The starting design was a 71-residue minibinder that laid its second and third helices against epididymal secretory protein E3-beta from Arvicolinae.

Target sequence: MASSLKVWGVLALLLCLQLSPCAQSSSRREFLDQHHLNTDKGFFLYSCDALMTEKGLKPKSLHIFVYMPWYKVEHTCISGNWKYRYKNSYVWTQTPVKVLYCYWEKFKKKYTEIRNYNYVQFHCNADGYVDSIEDMMLMEPILA

Starting binder: SYEEIKREAEIDYRELIKIIRKLIKKISGEQREELIELEILIKDIFEKSKNPQHLLDIFKTAMQDLKEKYQ

Here is the predicted structure of the unmutated complex.
Amino acid sequence: MASSLKVWGVLALLLCLQLSPCAQSSSRREFLDQHHLNTDKGFFLYSCDALMTEKGLKPKSLHIFVYMPWYKVEHTCISGNWKYRYKNSYVWTQTPVKVLYCYWEKFKKKYTEIRNYNYVQFHCNADGYVDSIEDMMLMEPILA
Amino acid sequence: SYEEIKREAEIDYRELIKIIRKLIKKISGEQREELIELEILIKDIFEKSKNPQHLLDIFKTAMQDLKEKYQ
Repeated sequence: MASSLKVWGVLALLLCLQLSPCAQSSSRREFLDQHHLNTDKGFFLYSCDALMTEKGLKPKSLHIFVYMPWYKVEHTCISGNWKYRYKNSYVWTQTPVKVLYCYWEKFKKKYTEIRNYNYVQFHCNADGYVDSIEDMMLMEPILA
Repeated sequence: SYEEIKREAEIDYRELIKIIRKLIKKISGEQREELIELEILIKDIFEKSKNPQHLLDIFKTAMQDLKEKYQ
């Protein structure tokens, strides 16, 4: 009876860890994998062609990467500009951040890279993690 | 006013470029190349921007980022 209870307790703990961490980590990890650039590497060393291939991301007309430490991305949902408490899941970064715009050139099968400093608006999910970059809130790059 | 913000942005631009160029003289390797590319980007932003407040925010942010990384 006691050893049987210990076995069930271990199994229940493992199942809780698998369900809870996996679900939360999947949503949180997916955004960071798709949109975040590690600041340990120089911003100008990142290339759209390499990033989109390495991350297994399908070409679309525009994909955006933010050059921020992961913890500053997540801090934005905590300390961002909350305009409306009940309605505002959309928060702005406190300052402009470096942004890499990857524009797909369908006929060339290559990305055009545009780099800028922009305020970025994130959508914050119910758990307080970023799950998207909002298109209407991206600053237009300043182009040559 | 618009003209005041524009003048402030121009002052911050000149200061930012000065800071970048000083660092380029002191720093070598991969970090130096990053600073050269940053100077090119900042010049392009200044030449092409239509929004002085946006410029001011960018230049203040870039100056703060450089201070934190190299100070």

Every structure and outcome here was computed, and none was confirmed by experiment.

On the binder's second helix, Glu34 lay against the target's Gly42 and Phe44 and hydrogen-bonded to the backbone of Phe43 and Phe44. Binder Glu37 also leaned on Phe44, and binder Leu41 spanned Phe44 and Tyr117. From the third helix, His54 met the target's Met139, Ile58 covered its Pro96 and Tyr117, and Asp57 touched its Pro96 and Tyr119, hydrogen-bonding to the latter.

The first candidate, E37G with T61A, was predicted to bind the target better. Gly37 gave up most of the contact with target Phe44, while Ala61 settled against target Tyr117, which threonine had only grazed. Binder Glu34, His54 and Asp65 gained contacts with the target's Phe43, Leu138 and Tyr117 respectively, the last a hydrogen bond. Smaller side chains may have let the helices sit closer. Both swaps entered the baseline, the best design so far.

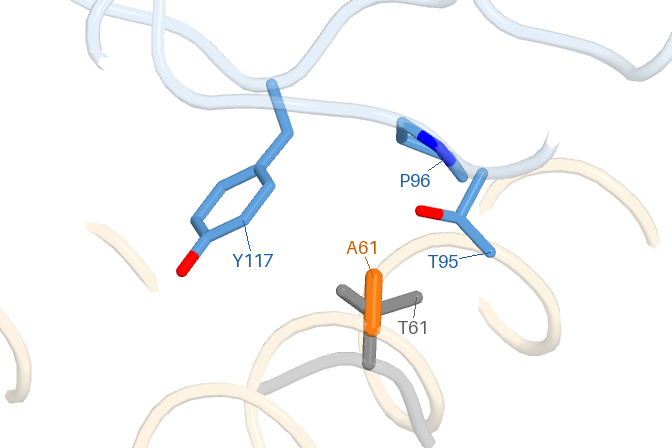
T61A beside Thr95, Pro96 and Tyr117, with the old side chain gray, the new one orange and target residues blue. Throughout, dashed lines are the polar contacts of just the one model drawn; a bond that most other predictions lack is treated as absent in the text.

With G37I and L38Y, the modelled binder gripped the target far worse. Both second-helix newcomers pressed on target Phe44, and Tyr38 hydrogen-bonded to target Tyr117. But binder Leu41 lost Tyr117 and binder Glu34 lost the target's Phe43, so the added bulk perhaps displaced more useful contacts. The baseline stayed.

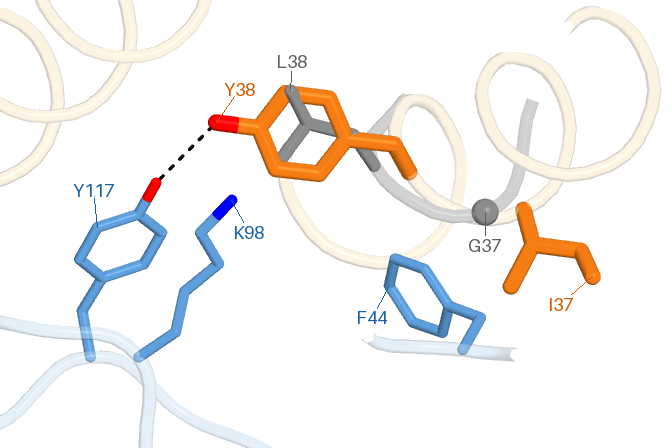
L38Y and G37I with target Phe44, Lys98 and Tyr117.

After I58L and A61L, the prediction was much looser binding, with no reliable placement of the binder. Both third-helix positions had rested on target Tyr117. Leucine branches differently from isoleucine and is much larger than alanine, so either could have spoiled the fit.

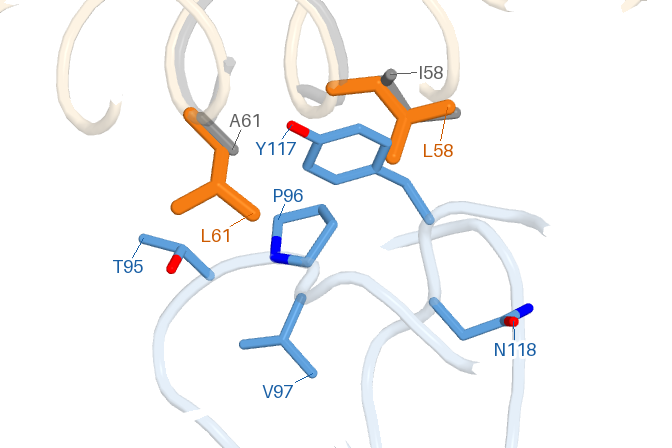
I58L and A61L near target Pro96 and Tyr117, overlaid on the earlier pose.

Consider I42M with E68L, which worsened predicted binding. Binder Met42 reached target Tyr117 more fully than isoleucine had, but Leu68, on the third helix, could not keep the baseline's salt bridge to target Lys72. Losing that charge pair plausibly outweighed the extra packing.

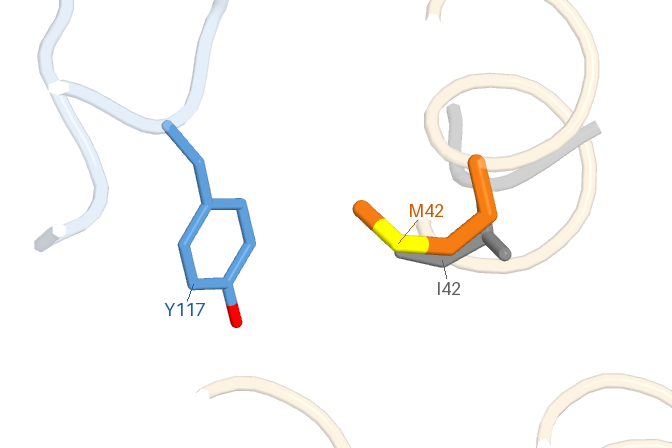
I42M next to target Tyr117.

The H54N and I58L form was expected to grip far less tightly. Binder Asn54 traded histidine's contacts with target Leu138 and Met139 for a hydrogen bond to Glu140. Binder Leu58 kept the target's Tyr117 but lost Pro96. One polar bond was apparently poor compensation for that nonpolar surface.

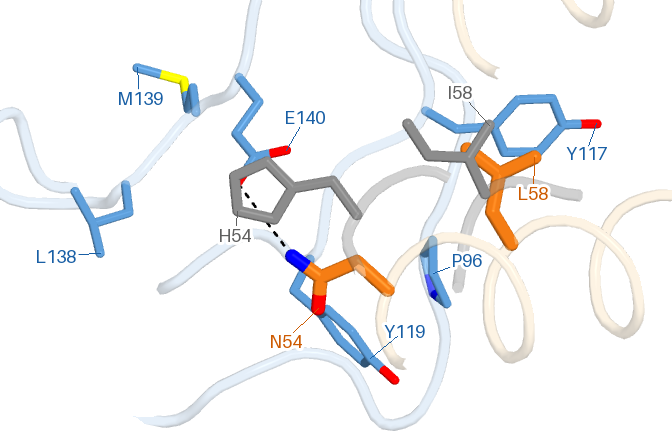
H54N and I58L among target Pro96, Tyr117, Leu138, Met139 and Glu140.

E34Q and E68S made the binder bind far worse in the model, and it adopted a different pose. Neither new residue held a steady contact. Glutamine is about glutamate's size but uncharged, which may have weakened the hold on the target backbone at Phe43 and Phe44, although the bridge to target Lys72 vanished too.

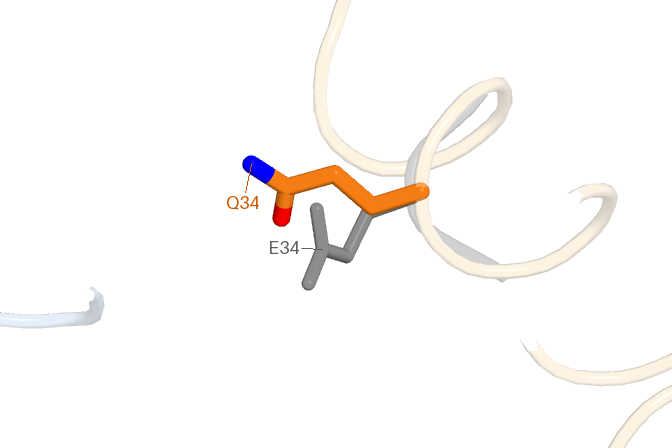
E34Q, with the old binder overlaid on the new pose and no target residue near enough to draw.

With E34D and L41K, the predicted grip was far worse, and the binder's position became uncertain. Aspartate kept the charge but, a carbon shorter, may not have reached the target backbone. Lysine put a charge where leucine had lain against the target's Phe44 and Tyr117 rings.

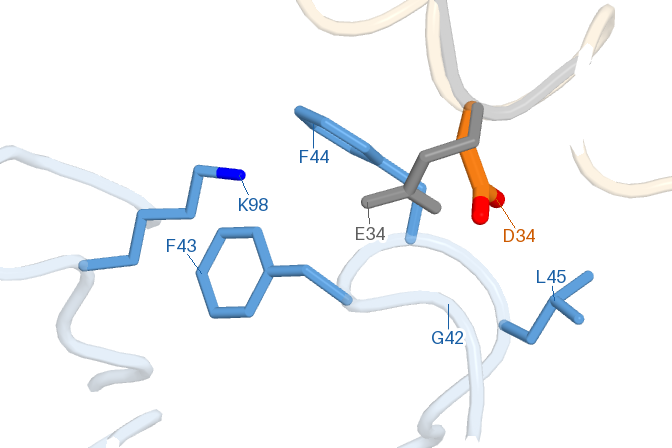
E34D near target Gly42, Phe43 and Phe44, overlaid on the earlier pose.

After E30D and S49T, the binder was predicted to bind tighter. Asp30, on the second helix, only brushed target Leu45, where glutamate had made fuller contact, and loop position 49 had no lasting partner before or after. These contacts did not explain the gain. Both swaps joined the baseline, in which binder His54 now hydrogen-bonded to target Glu140, Ala61 rested on target Pro96, and Leu41 also reached target Arg115.

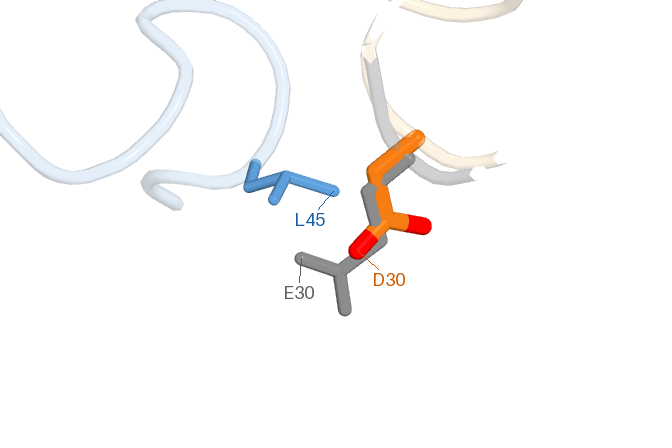
E30D beside target Leu45.

Next came L41V with A61R, which sharply worsened computed binding. The binder moved to another pose, with Val41 against the target's Tyr71 and His75 and Arg61 against its Trp70. Valine may have been too short for the original site, or arginine too large for the space beside target Pro96.

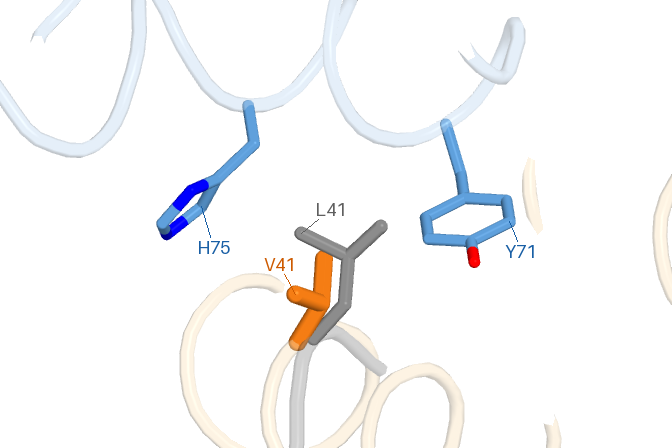
L41V with target Tyr71 and His75, the old binder overlaid on the new pose.

The L38N and A61R form gripped much less tightly, by prediction, and found no dependable pose. Binder Leu38 had lightly touched the target's Phe44, Lys98 and Tyr117, a largely aromatic setting for polar asparagine. The long arginine at 61 again raised a suspicion of crowding, but was never tested alone.

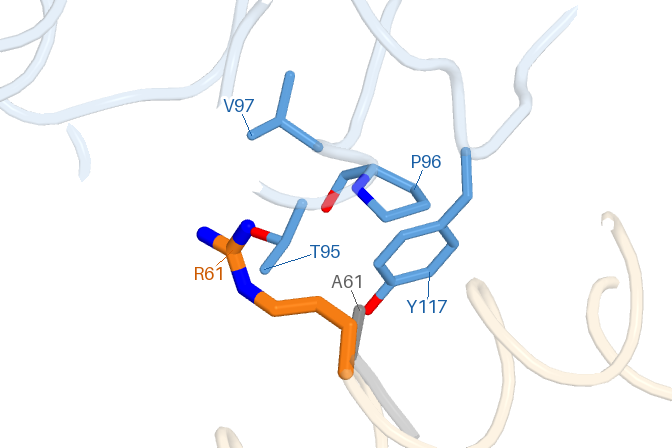
A61R near target Thr95, Pro96 and Tyr117, overlaid on the earlier pose.

E34N with A62R made predicted binding far worse, leaving the docking unresolved. Asparagine lacked both the reach and the charge of binder Glu34. Ala62, on the third helix, had sat directly against target Tyr117, probably with little room for arginine.

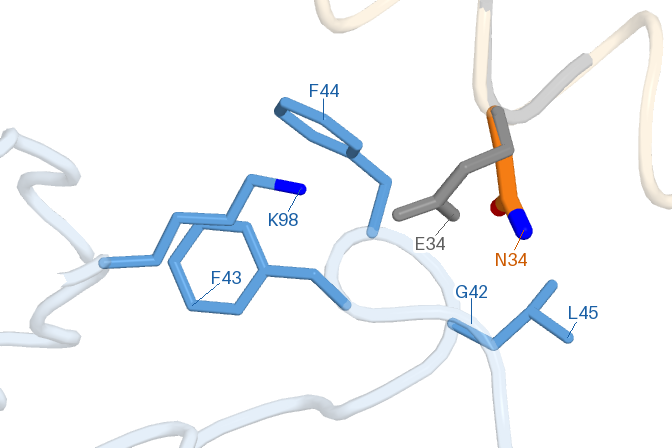
E34N near target Gly42, Phe43 and Phe44, overlaid on the earlier pose.

With I58W and E68Q, the computed grip was far worse, and no trustworthy arrangement emerged. Tryptophan may have overfilled the space binder Ile58 occupied against target Pro96 and Tyr117, while glutamine removed the charge that paired with target Lys72.

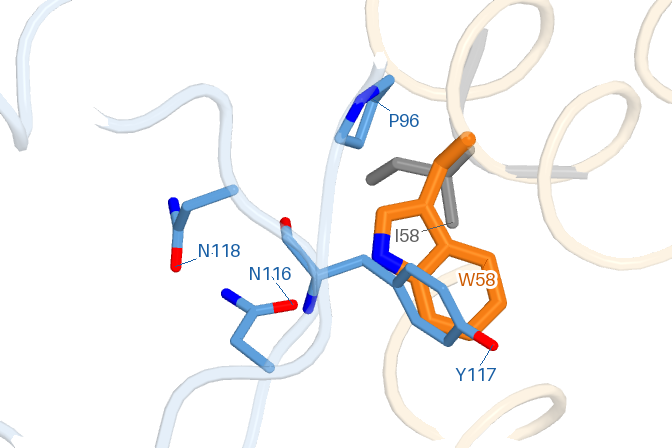
I58W near target Pro96 and Tyr117, overlaid on the earlier pose.

After L38A and L41A, the binder was expected to bind much more loosely, and could not be placed with confidence. Alanine suits helices, but these swaps stripped away most of the two side chains facing target Phe44 and Tyr117, presumably leaving those rings poorly covered.

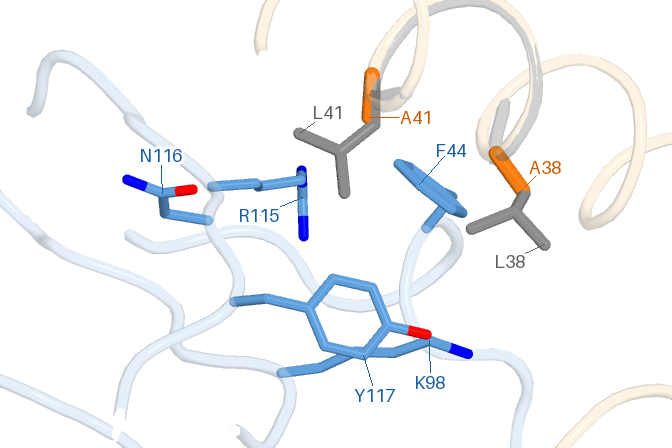
L41A and L38A near target Phe44, Arg115 and Tyr117, overlaid on the earlier pose.

Then take L38I with E68L, which worsened modelled binding. Binder Ile38 made firmer contact with target Phe44, and binder Asp65 gained a salt bridge to target Lys98. Yet Leu68 again forfeited the bridge to target Lys72. That shared loss suggested the glutamate mattered, though neither candidate with E68L isolated it.

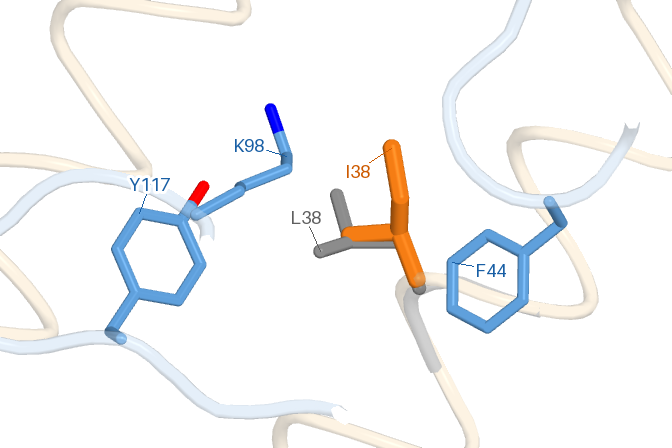
L38I with target Phe44, Lys98 and Tyr117.

The N51Q and H54L form was predicted to grip far less tightly. Binder Gln51, in a loop, lost asparagine's faint touch on target Glu140, and Leu54 could not supply histidine's hydrogen bond to it. The pose shifted, parting binder Leu41 from target Tyr117 and binder Glu68 from target Lys72. This end of the third helix may therefore have helped position the rest.

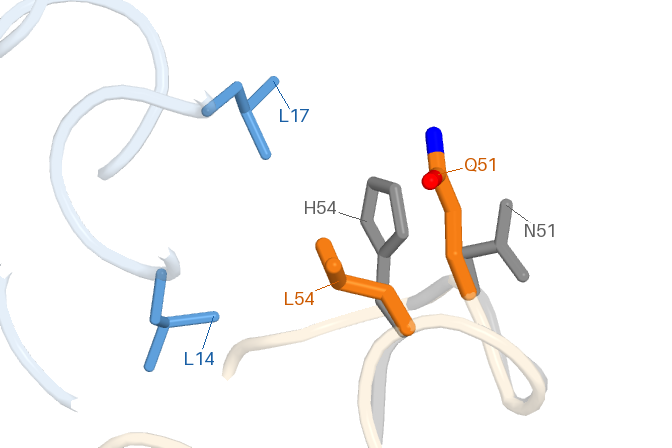
H54L and N51Q with target Leu14 and Leu17, the old binder overlaid on the new pose.

E34K with L41Y made binding far worse in the prediction, and no convincing complex formed. Lysine's positive side chain could not accept hydrogen bonds from the target backbone as glutamate could. Tyrosine may also have been too broad for binder Leu41's place against target Phe44 and Tyr117.

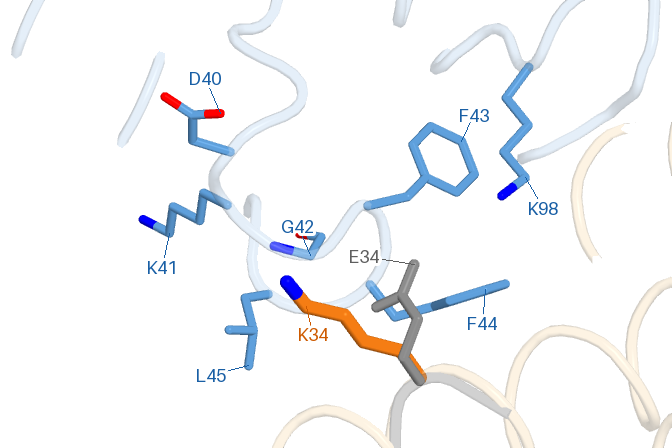
E34K near target Lys41, Phe43 and Phe44, overlaid on the earlier pose.

With E34R and G37E, the expected grip was far worse, and the pose remained in doubt. Arginine likewise put a hydrogen-bond donor where the binder had offered an acceptor. Glu37 restored a side chain beside target Phe44, but the starting design had docked with it, making the swap at 34 the likelier cause of the lost pose.

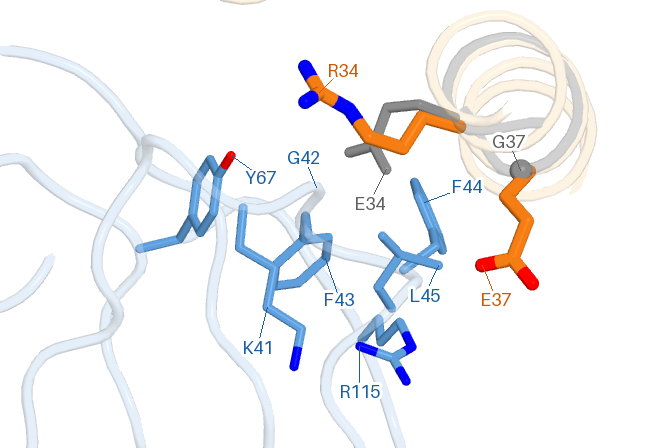
E34R and G37E near target Phe43, Phe44 and Leu45, overlaid on the earlier pose.

The best design overall carried E30D, E37G, S49T and T61A. It was predicted to bind far better than the start, with a confidently modelled interface.

Final binder: SYEEIKREAEIDYRELIKIIRKLIKKISGDQREELIGLEILIKDIFEKTKNPQHLLDIFKAAMQDLKEKYQ

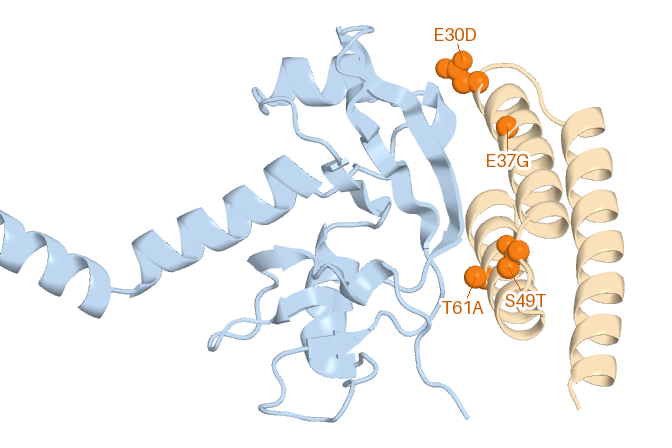
The final complex, with the target pale blue, the binder pale orange and side chains differing from the start as orange spheres.

So what did this target want? Swaps always came in pairs, so each position's role remained an inference. The predictions favored a nonpolar center over the target's Phe44, Pro96 and Tyr117, supplied by medium-sized aliphatic side chains: binder Leu41, Ile45 and Ile58, with Leu38 alongside. Around these they favored small residues, with glycine at 37 and alanine at 61 and 62.

They also favored well-placed polar partners. Binder Glu34 offered a long acidic side chain to the target backbone at Phe43 and Phe44, and every candidate that replaced it fared far worse. Binder His54, Asp57 and Asp65 hydrogen-bonded to the target's Glu140, Tyr119 and Tyr117 respectively, and binder Glu68 paired with its Lys72.

The changes to avoid, by these predictions, were bulk at the binder's small positions, shrinking or charging its central leucine, reshaping Ile58, and giving up Glu34, His54 or Glu68. A new contact was not enough when established ones were lost along with it.